# Fitting an antibody to an Actinomycetota ATP-binding protein

The starting design is an antibody Fv that cannot be placed with confidence on its target, an ATP-binding protein from Actinomycetota (possibly one domain of it). All structures and binding outcomes here are computed predictions, not laboratory measurements.

Target: MEIKIGIQHTARELNLESNLSAEEVEAAVAAALKDGGVLTLADEKDRKVLIPGSKIAYVELGEPTGRRVGFGAI

Starting design: VH: EVQLVESGGGLVQPGGSLRLSCAASGFTISEYPMHWVRQAPGKGLEWVASIVASSGETYYADSVKGRFTISADTSKNTAYLQMNSLRAEDTAVYYCARDPGYFIKNDPDSGDYWGQGTLVTVSS VL: DIQMTQSPSSLSASVGDRVTITCRASQSVGAELAWYQQKPGKAPKLLIYSASYLQSGVPSRFSGSRSGTDFTLTISSLQPEDFATYYCQQSFSDVYTFGQGTKVEIK

Predicted complex (target, then binder):
């Protein structure tokens, strides 16, 4: 699943490919937003990104994992 | 390679003005929050101001509000600190710093960067 | 503004000692606290971010922890190069604040 994260105070948007479900990502985001927590996500290559919860502007969830297999025909 | 180079420090009389520059290379300043942090001789660190160049948002410590203005010129990739109505207690080394905004574990480029500092002395 | 109170203001310790420095926030900052090391004549260097995460290239003898609004920097076995002043800094607020610093002197 593609995850896009907007970070407050920067023009940079993070893009991650994750094996987590949408529900798992939503739970991680909710925990990070609570009491100044930290959003920790790993992509499929185990790169770990740490985002302070107070600095999350938005999180955009893409299509479920596996939908992109058919697009390579173009 | 990321570099920050401060300039514009010097000797100035009380009530005077000075403009500090922070020339950035190796990154685009509109992508990261930028900060000024000062340190009076023999004293601790004091955050002074921040700018988010992409939105124009600025933030100031109470000790400098109304006297200091942070700005950025993205075409020159440079942040500035305009210091007016200077006082003896503004005497310090002034550092500029890049805020990473977030961290990537075990990535050496995922951290803050600081310049070398520029000395401002406010004295009669 | 959120005040950050460090203790002690200075300490002396021997090489090999376990050193603990504390920082208390006047209100909740969550985990948005960093620890910096500064040597004379140099810019500060980030050691710990998000209360407990080690910055890349920082020796594993450094660690950070949080209990509520109390934060701790620990050096498990002090080395001669650890002579420096240490600062905590909160980034929860848009108005950042540093602790007043802790000077570590090696006997």
């Amino acid at each position: 699943m593609e995850i896009k994260i907007g970070i407050q105070h920067t023009a940079r948007e993070l893009n991650l490919e994750s094996n987590l479900s949408a529900e798992e990502v939503e739970a991680a985001v909710a925990a990070a937003l609570k009491d100044g927590g930290v959003l920790t996500l790993a992509d499929e290559k185990d790169r770990k990104v740490l985002i302070p919860g107070s600095k999350i502007a938005y999180v955009e969830l893409g299509e479920p994992t596996g939908r992109r297999v058919g697009f390579g025909a173009i | 390679e990321v570099q920050l180079v401060e300039s514009g420090g010097g000797l100035v009389q009380p009530g005077g003005s000075l403009r500090l520059s922070c020339a950035a290379s190796g990154f685009t300043i509109s992508e990261y929050p930028m900060h000024w942090v000062r340190q009076a001789p023999g004293k601790g660190l004091e955050w002074v101001a921040s700018i988010v160049a992409s939105s124009g948002e600025t933030y100031y410590a109470d000790s400098v509000k109304g006297r200091f203005t942070i700005s950025a010129d993205t075409s020159k990739n440079t942040a500035y600190l305009q210091m007016n109505s200077l006082r003896a207690e503004d005497t310090a080394v002034y550092y500029c710093a890049r805020d990473p905004g977030y961290f990537i574990k075990n990535d050496p480029d995922s951290g803050d960067y600081w310049g070398q500092g520029t000395l401002v002395t406010v004295s009669s | 503004d959120i005040q950050m109170t460090q203790s002690p203001s200075s300490l002396s310790a021997s090489v090999g000692d376990r050193v603990t420095i504390t920082c208390r926030a006047s209100q909740s900052v969550g985990a948005e606290l960093a620890w910096y090391q500064q040597k004379p004549g140099k810019a500060p260097k980030l050691l710990i971010y998000s209360a407990s995460y080690l910055q890349s290239g920082v020796p594993s003898r450094f660690s950070g922890s949080r209990s509520g609004t109390d934060f701790t920097l620990t050096i498990s076995s002090l080395q001669p190069e650890d002579f420096a002043t240490y600062y905590c800094q909160q980034s929860f607020s848009d108005v950042y604040t540093f602790g007043q610093g802790t000077k570590v002197e090696i006997k």

Residues are numbered sequentially along each chain. VH and VL mark the antibody's heavy and light chains. Each mutant is built on the baseline, the best design so far.

## 1. What do changes in two separate loops do?

VH Ser30 to Met in CDR-H1 joins VL Tyr53 to Phe in CDR-L2. Neither old residue has known contacts.

Result: The mutant scores below the start. Both changes remove a hydroxyl, but with no reliable pose, the cause is unclear.

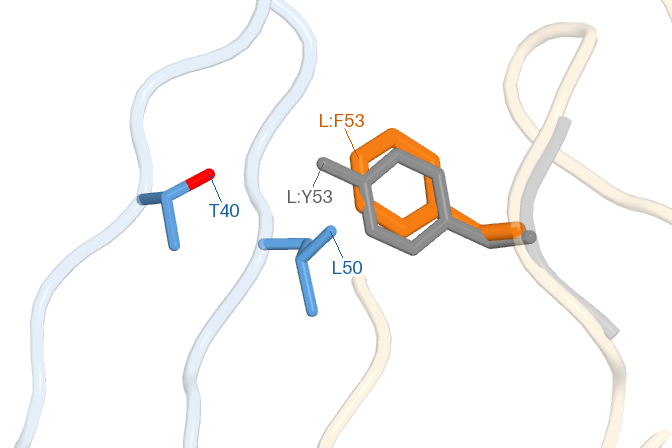
VL Tyr53 to Phe near target Thr40 and Leu50, with the old side chain gray, the new orange and the target blue. Each close-up shows one of several predicted models, with close polar atoms joined by dashes; the discussion ignores those that don't recur across predictions.

## 2. What about a more hydrophobic surface?

The changes are VH Val52 to Ile, VH Tyr102 to Phe, VL Gly30 to Tyr and VL Phe92 to Leu, spanning four loops.

Result: The modelled interaction gets weaker, and the placement stays uncertain.

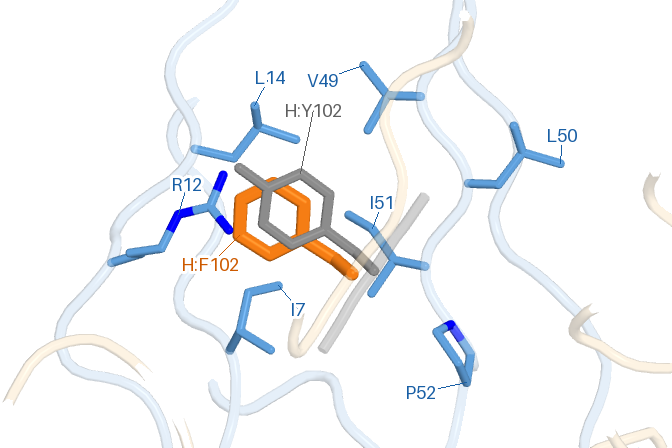
VH Tyr102 to Phe near target Ile7, Arg12, Leu14 and Ile51.

## 3. How does trimming CDR-H3 play out?

VH Phe103 to Met and VH Ile104 to Thr come with VH Pro33 to Val and VL Tyr53 to Phe.

Result: This one also scores below the start, with no dependable contacts to explain why.

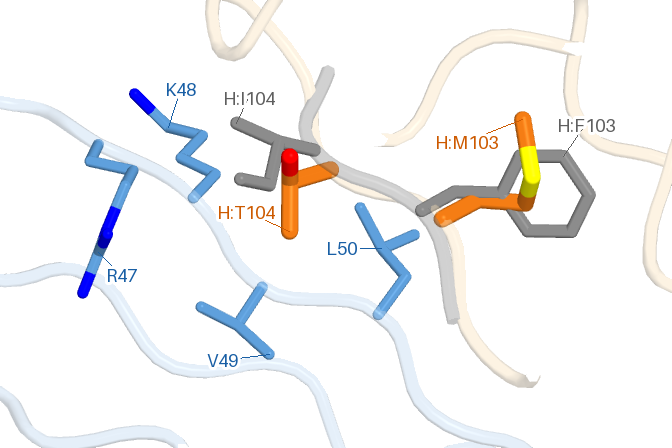
VH Ile104 to Thr and Phe103 to Met beside target Arg47 through Leu50.

## 4. What does adding charges do?

Four changes fall in the heavy-chain loops: VH Tyr32 to Glu, Pro33 to Arg, Val52 to Ala and Tyr102 to Arg.

Result: It is expected to be a weaker binder and still lacks a trustworthy pose. The start remains the baseline.

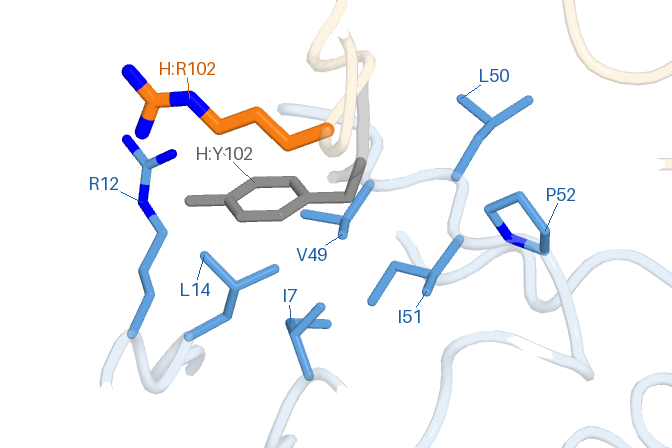
VH Tyr102 to Arg near target Ile7, Arg12, Leu14 and Ile51.

## 5. What about a ring and a charge reversal?

VH Ile104 to Tyr and VH Lys105 to Glu alter neighbours in CDR-H3, neither with established contacts.

Result: The modelled interaction gets far stronger, a confident pose appears, and this becomes the baseline. VH Tyr104 rests against target Leu14, Asp43 and Val49, hydrogen bonding to Asp43. VH Glu105 lies against target Arg47 and bonds backbone to backbone with Lys48. An acid probably suits these basic neighbours better than lysine, though the two changes share the credit.

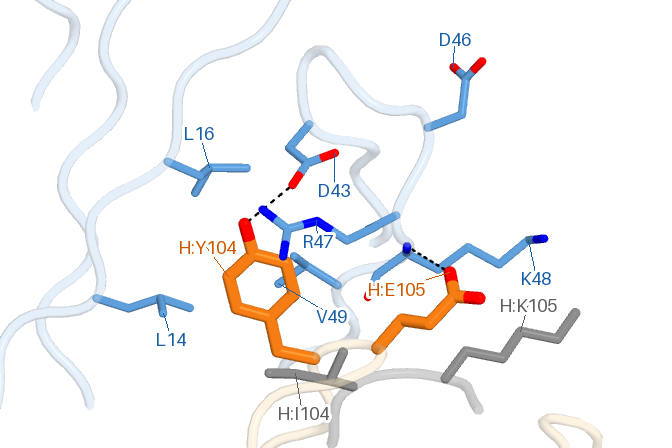
VH Ile104 to Tyr and Lys105 to Glu among target Leu14, Asp43, Arg47, Lys48 and Val49.

## 6. What happens when a proline leaves and another arrives?

The changes are VH Pro33 to Asp, VH Phe103 to Pro, VL Ala31 to Asp and VL Phe92 to Val. VH Pro33 grazes target His9 and Thr10, while VH Phe103 packs and backbone-bonds with target Leu50. Both VL residues meet target Gly36.

Result: The mutant scores far below the baseline and loses its defined pose. Proline has no backbone NH, so it may break the pairing with target Leu50.

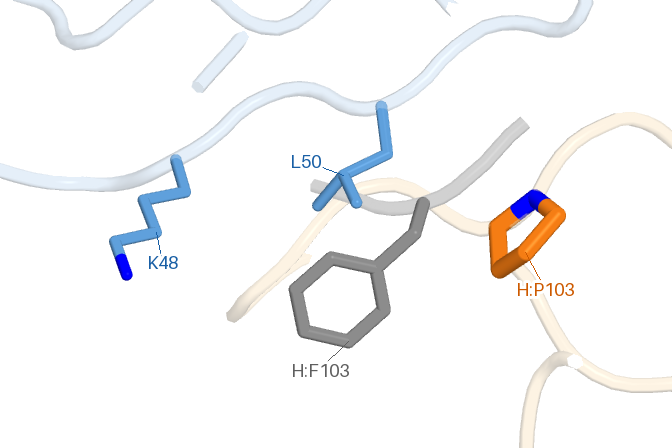
VH Phe103 to Pro beside target Lys48 and Leu50.

## 7. How do three leucines and an acid fare?

VH Gly101, VL Val29 and VL Tyr53 each change to Leu, and VH Tyr104 to Glu. VH Gly101 brushes target Pro52, VH Tyr104 bonds to target Asp43, and VL Tyr53 covers target Lys48 and Leu50. VL Val29 has no steady partner.

Result: A far weaker binder is expected, and the pose shifts. VH Leu101 presses on target Ile7, Thr10 and Lys55, while VL Leu53 moves to target Val38. VH Glu104 gains a salt bridge to target Arg47 but loses Asp43. The added bulk at VH 101 may displace the loop.

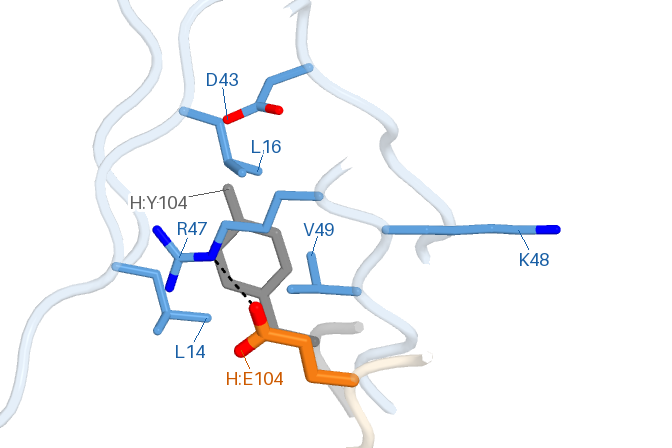
VH Tyr104 to Glu near target Asp43, Arg47 and Val49.

## 8. What if the acids move?

This mutant combines VH Glu31 to Tyr, VH Pro33 to Glu, VH Phe103 to Met and VL Glu32 to Val. The old VH residues touch target Arg12, His9 and Thr10 (lightly), and Leu50, respectively. VL Glu32 contacts target Pro52, Ser54 and Lys55.

Result: The modelled interaction gets stronger, and all four changes enter the baseline. VH Glu33 takes over the salt bridge to target Lys55, and VL Val32 nestles against target Gly36 and Pro52. VH Tyr31 covers target Ala11 and Arg12, while VH Met103 keeps the Leu50 contacts. Better packing with Lys55 still paired plausibly outweighs a few contacts lost elsewhere.

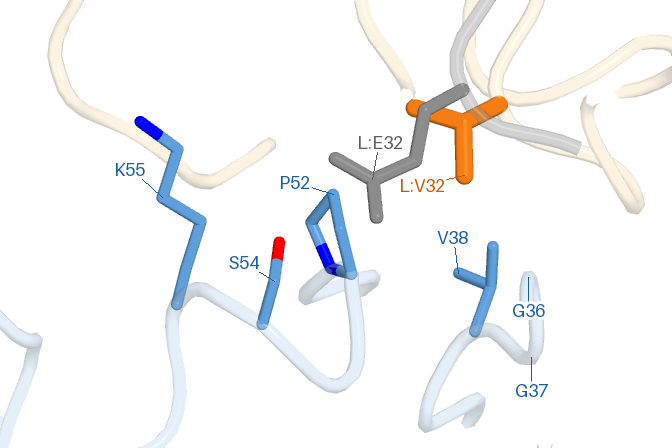
VL Glu32 to Val near target Gly36, Pro52, Ser54 and Lys55.

## 9. What about replacing two glycines and two tyrosines?

The changes are VH Tyr31 to Met, VH Gly101 to Asn, VL Gly30 to Glu and VL Tyr96 to Phe. VH Tyr31 lies on target Ala11 and Arg12. The others make glancing contacts: VH Gly101 with target Ile51, Pro52 and Lys55, VL Gly30 with Asp35 and Gly36, and VL Tyr96 with Lys55.

Result: It scores far below the baseline. VH Met31 misses target Arg12, and VL Glu30 approaches target Asp35, probably a repulsive pairing. Target Lys55 switches from VH Glu33 to VH Asp99.

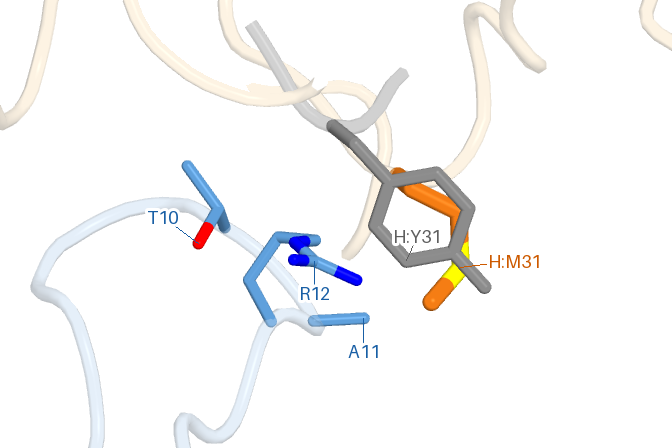
VH Tyr31 to Met beside target Thr10, Ala11 and Arg12.

## 10. What do one less hydroxyl and a stiffer loop do?

VH Tyr32 to Phe alters a hydrogen-bond partner of target Arg12. VL Gly30 to Pro sits near target Asp35 and Gly36.

Result: The modelled interaction gets much weaker. VH Phe32 loses the bond and only skims target Thr10. VL Pro30 meets target Gly36, but VL Val32, Ser50 and Phe92 each lose packing, suggesting that proline unsettles the light chain's fit.

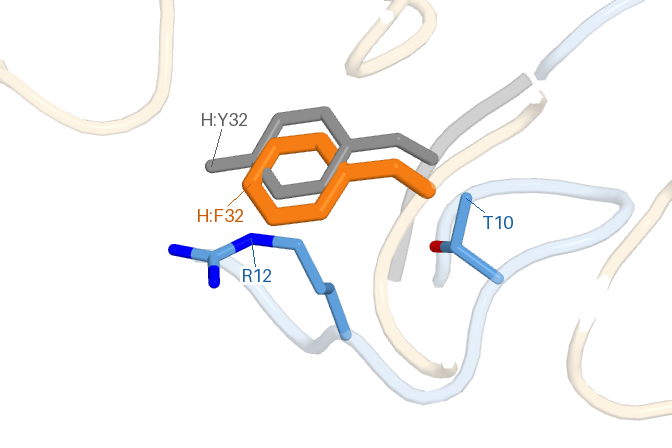
VH Tyr32 to Phe near target Thr10 and Arg12.

## 11. How do smaller polar residues fare?

VH Tyr32 to Asn and VH Asn106 to Thr join VL Tyr53 to Asn and VL Phe92 to His. In order, the old residues bond to target Arg12, graze Arg47, cover Thr40 and Leu50, and rest on Asp35 and Gly36.

Result: The mutant is expected to be a far weaker binder, with no reliable pose. Replacing three contacting rings probably removes too much packing.

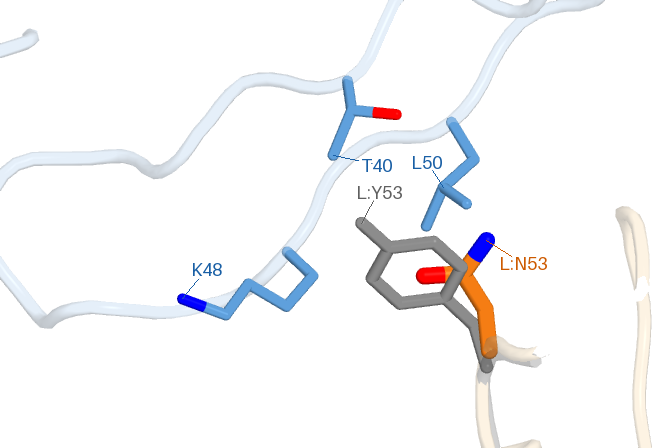
VL Tyr53 to Asn, laid onto the baseline's pose, near target Thr40, Lys48 and Leu50.

## 12. What happens when both glycines gain side chains?

VH Gly101 to Asp sits by target Ile51, Pro52 and Lys55, and VL Gly30 to Tyr by target Asp35 and Gly36. Both glycines touch only lightly.

Result: It scores far lower and cannot be confidently placed. These positions may need glycine's small size or backbone freedom.

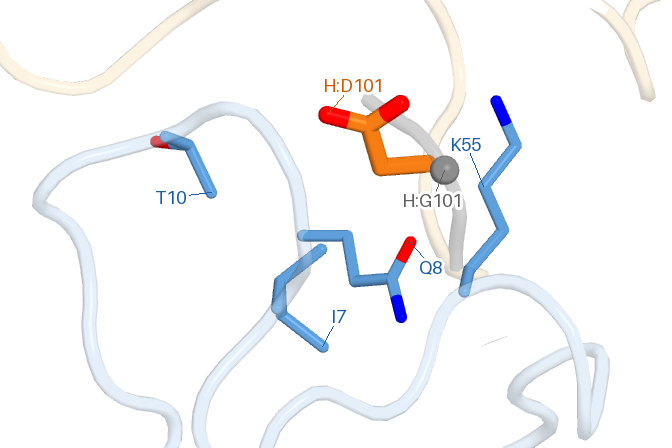
VH Gly101 to Asp near target Ile7, Gln8, Thr10 and Lys55.

## 13. What about swapping two CDR-H3 tyrosines?

The changes are VH Tyr102 to Phe and VH Tyr104 to Arg. The first tyrosine packs against target Ile7, Arg12, Leu14 and Ile51. The second spans target Asp43, Arg47 and Val49.

Result: The modelled interaction gets weaker. VH Phe102 keeps only target Arg12 and Leu14. VH Arg104 forms a salt bridge with target Asp43 but sits near Arg47. Between opposite charges, a neutral hydrogen-bond donor may fit best.

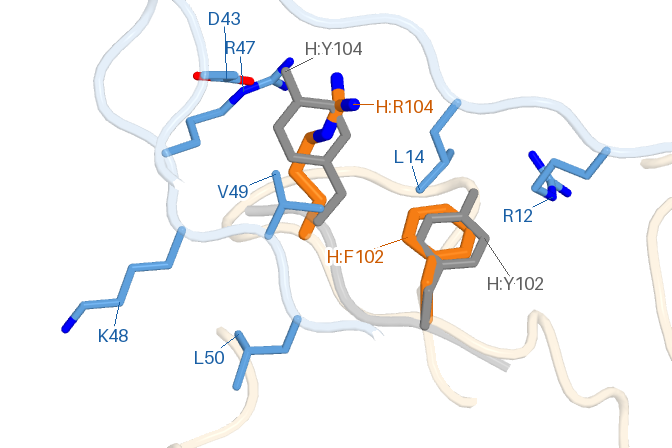
VH Tyr104 to Arg and Tyr102 to Phe near target Arg12, Leu14, Asp43 and Arg47.

## 14. How does CDR-H1 respond to two polar changes?

VH Ser30 to Arg replaces a faint contact with target Thr10, and VH Tyr32 to Thr replaces the hydrogen-bond partner of target Arg12.

Result: A weaker binder is expected. Both new residues merely brush target Thr10. Threonine has a hydroxyl but probably lacks the reach for Arg12.

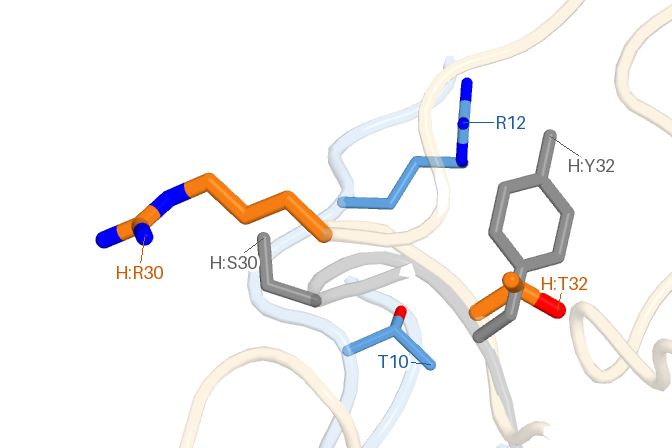
VH Tyr32 to Thr and Ser30 to Arg near target Thr10 and Arg12.

## 15. What if three starting residues return?

VH Tyr31 to Glu, VH Tyr104 to Ile and VL Val32 to Glu affect contacts with target Ala11, Asp43 and Gly36, respectively, among others. VL Val95 to Phe alters a residue with no steady partner.

Result: The mutant scores far below the baseline. VH Glu31 pairs with target Arg12 and VL Glu32 bonds to target Ser54. However, VH Ile104 cannot bond to target Asp43, and the bridge from VH Glu33 to target Lys55 disappears. These losses likely outweigh the gains.

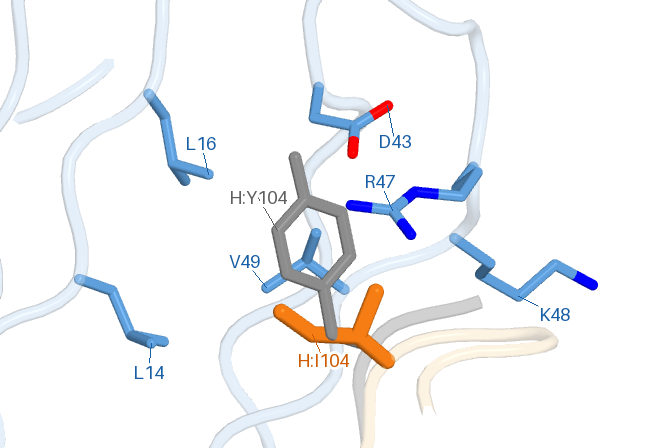
VH Tyr104 to Ile near target Asp43, Arg47 and Val49.

## 16. What do an added ring and a neutralized acid do?

VH Gly101 to Tyr sits beside target Ile51, Pro52 and Lys55. VH Glu105 to Gln alters the residue touching target Arg47 and the Lys48 backbone.

Result: The modelled interaction gets far weaker, and the pose becomes uncertain. Crowding at VH 101 would fit the earlier mutants, though the lost charge may also matter.

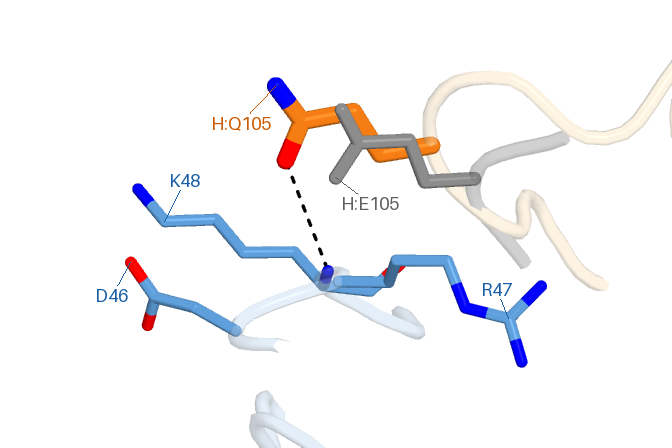
VH Glu105 to Gln beside target Asp46, Arg47 and Lys48.

## What this target wants

The best design is mutant 8, which also carries mutant 5's changes. It has a confident pose and is predicted to bind far more strongly than the start.

Final design: VH: EVQLVESGGGLVQPGGSLRLSCAASGFTISYYEMHWVRQAPGKGLEWVASIVASSGETYYADSVKGRFTISADTSKNTAYLQMNSLRAEDTAVYYCARDPGYMYENDPDSGDYWGQGTLVTVSS VL: DIQMTQSPSSLSASVGDRVTITCRASQSVGAVLAWYQQKPGKAPKLLIYSASYLQSGVPSRFSGSRSGTDFTLTISSLQPEDFATYYCQQSFSDVYTFGQGTKVEIK

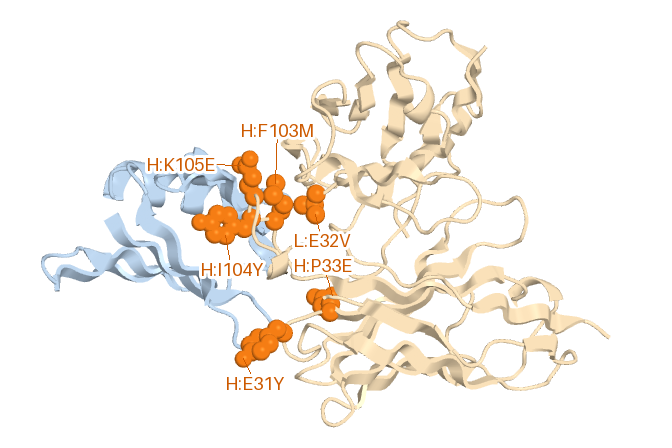
The final complex, target pale blue and binder pale orange, with changed side chains as orange spheres.

Every mutant combines changes, so individual preferences are inferences. The predictions favor a CDR-H3 that pairs with the target's strand, backbone to backbone, through VH Met103 at Leu50 and VH Glu105 at Lys48. They favor an acid at VH 105 beside target Arg47, and tyrosines at VH 102, against target Ile7, Leu14 and Ile51, and at VH 104, bonding to target Asp43.

Around that core, they favor VH Tyr31 and Tyr32 at target Arg12, and VH Glu33 reaching target Lys55. The light chain adds packing: VL Val32 and Phe92 at target Gly36, and VL Tyr53 on target Thr40 and Leu50.

The predictions argue against replacing VH Gly101 or VL Gly30, putting proline at VH 103 or a charge at VH 104, and placing an acid beside target Asp35.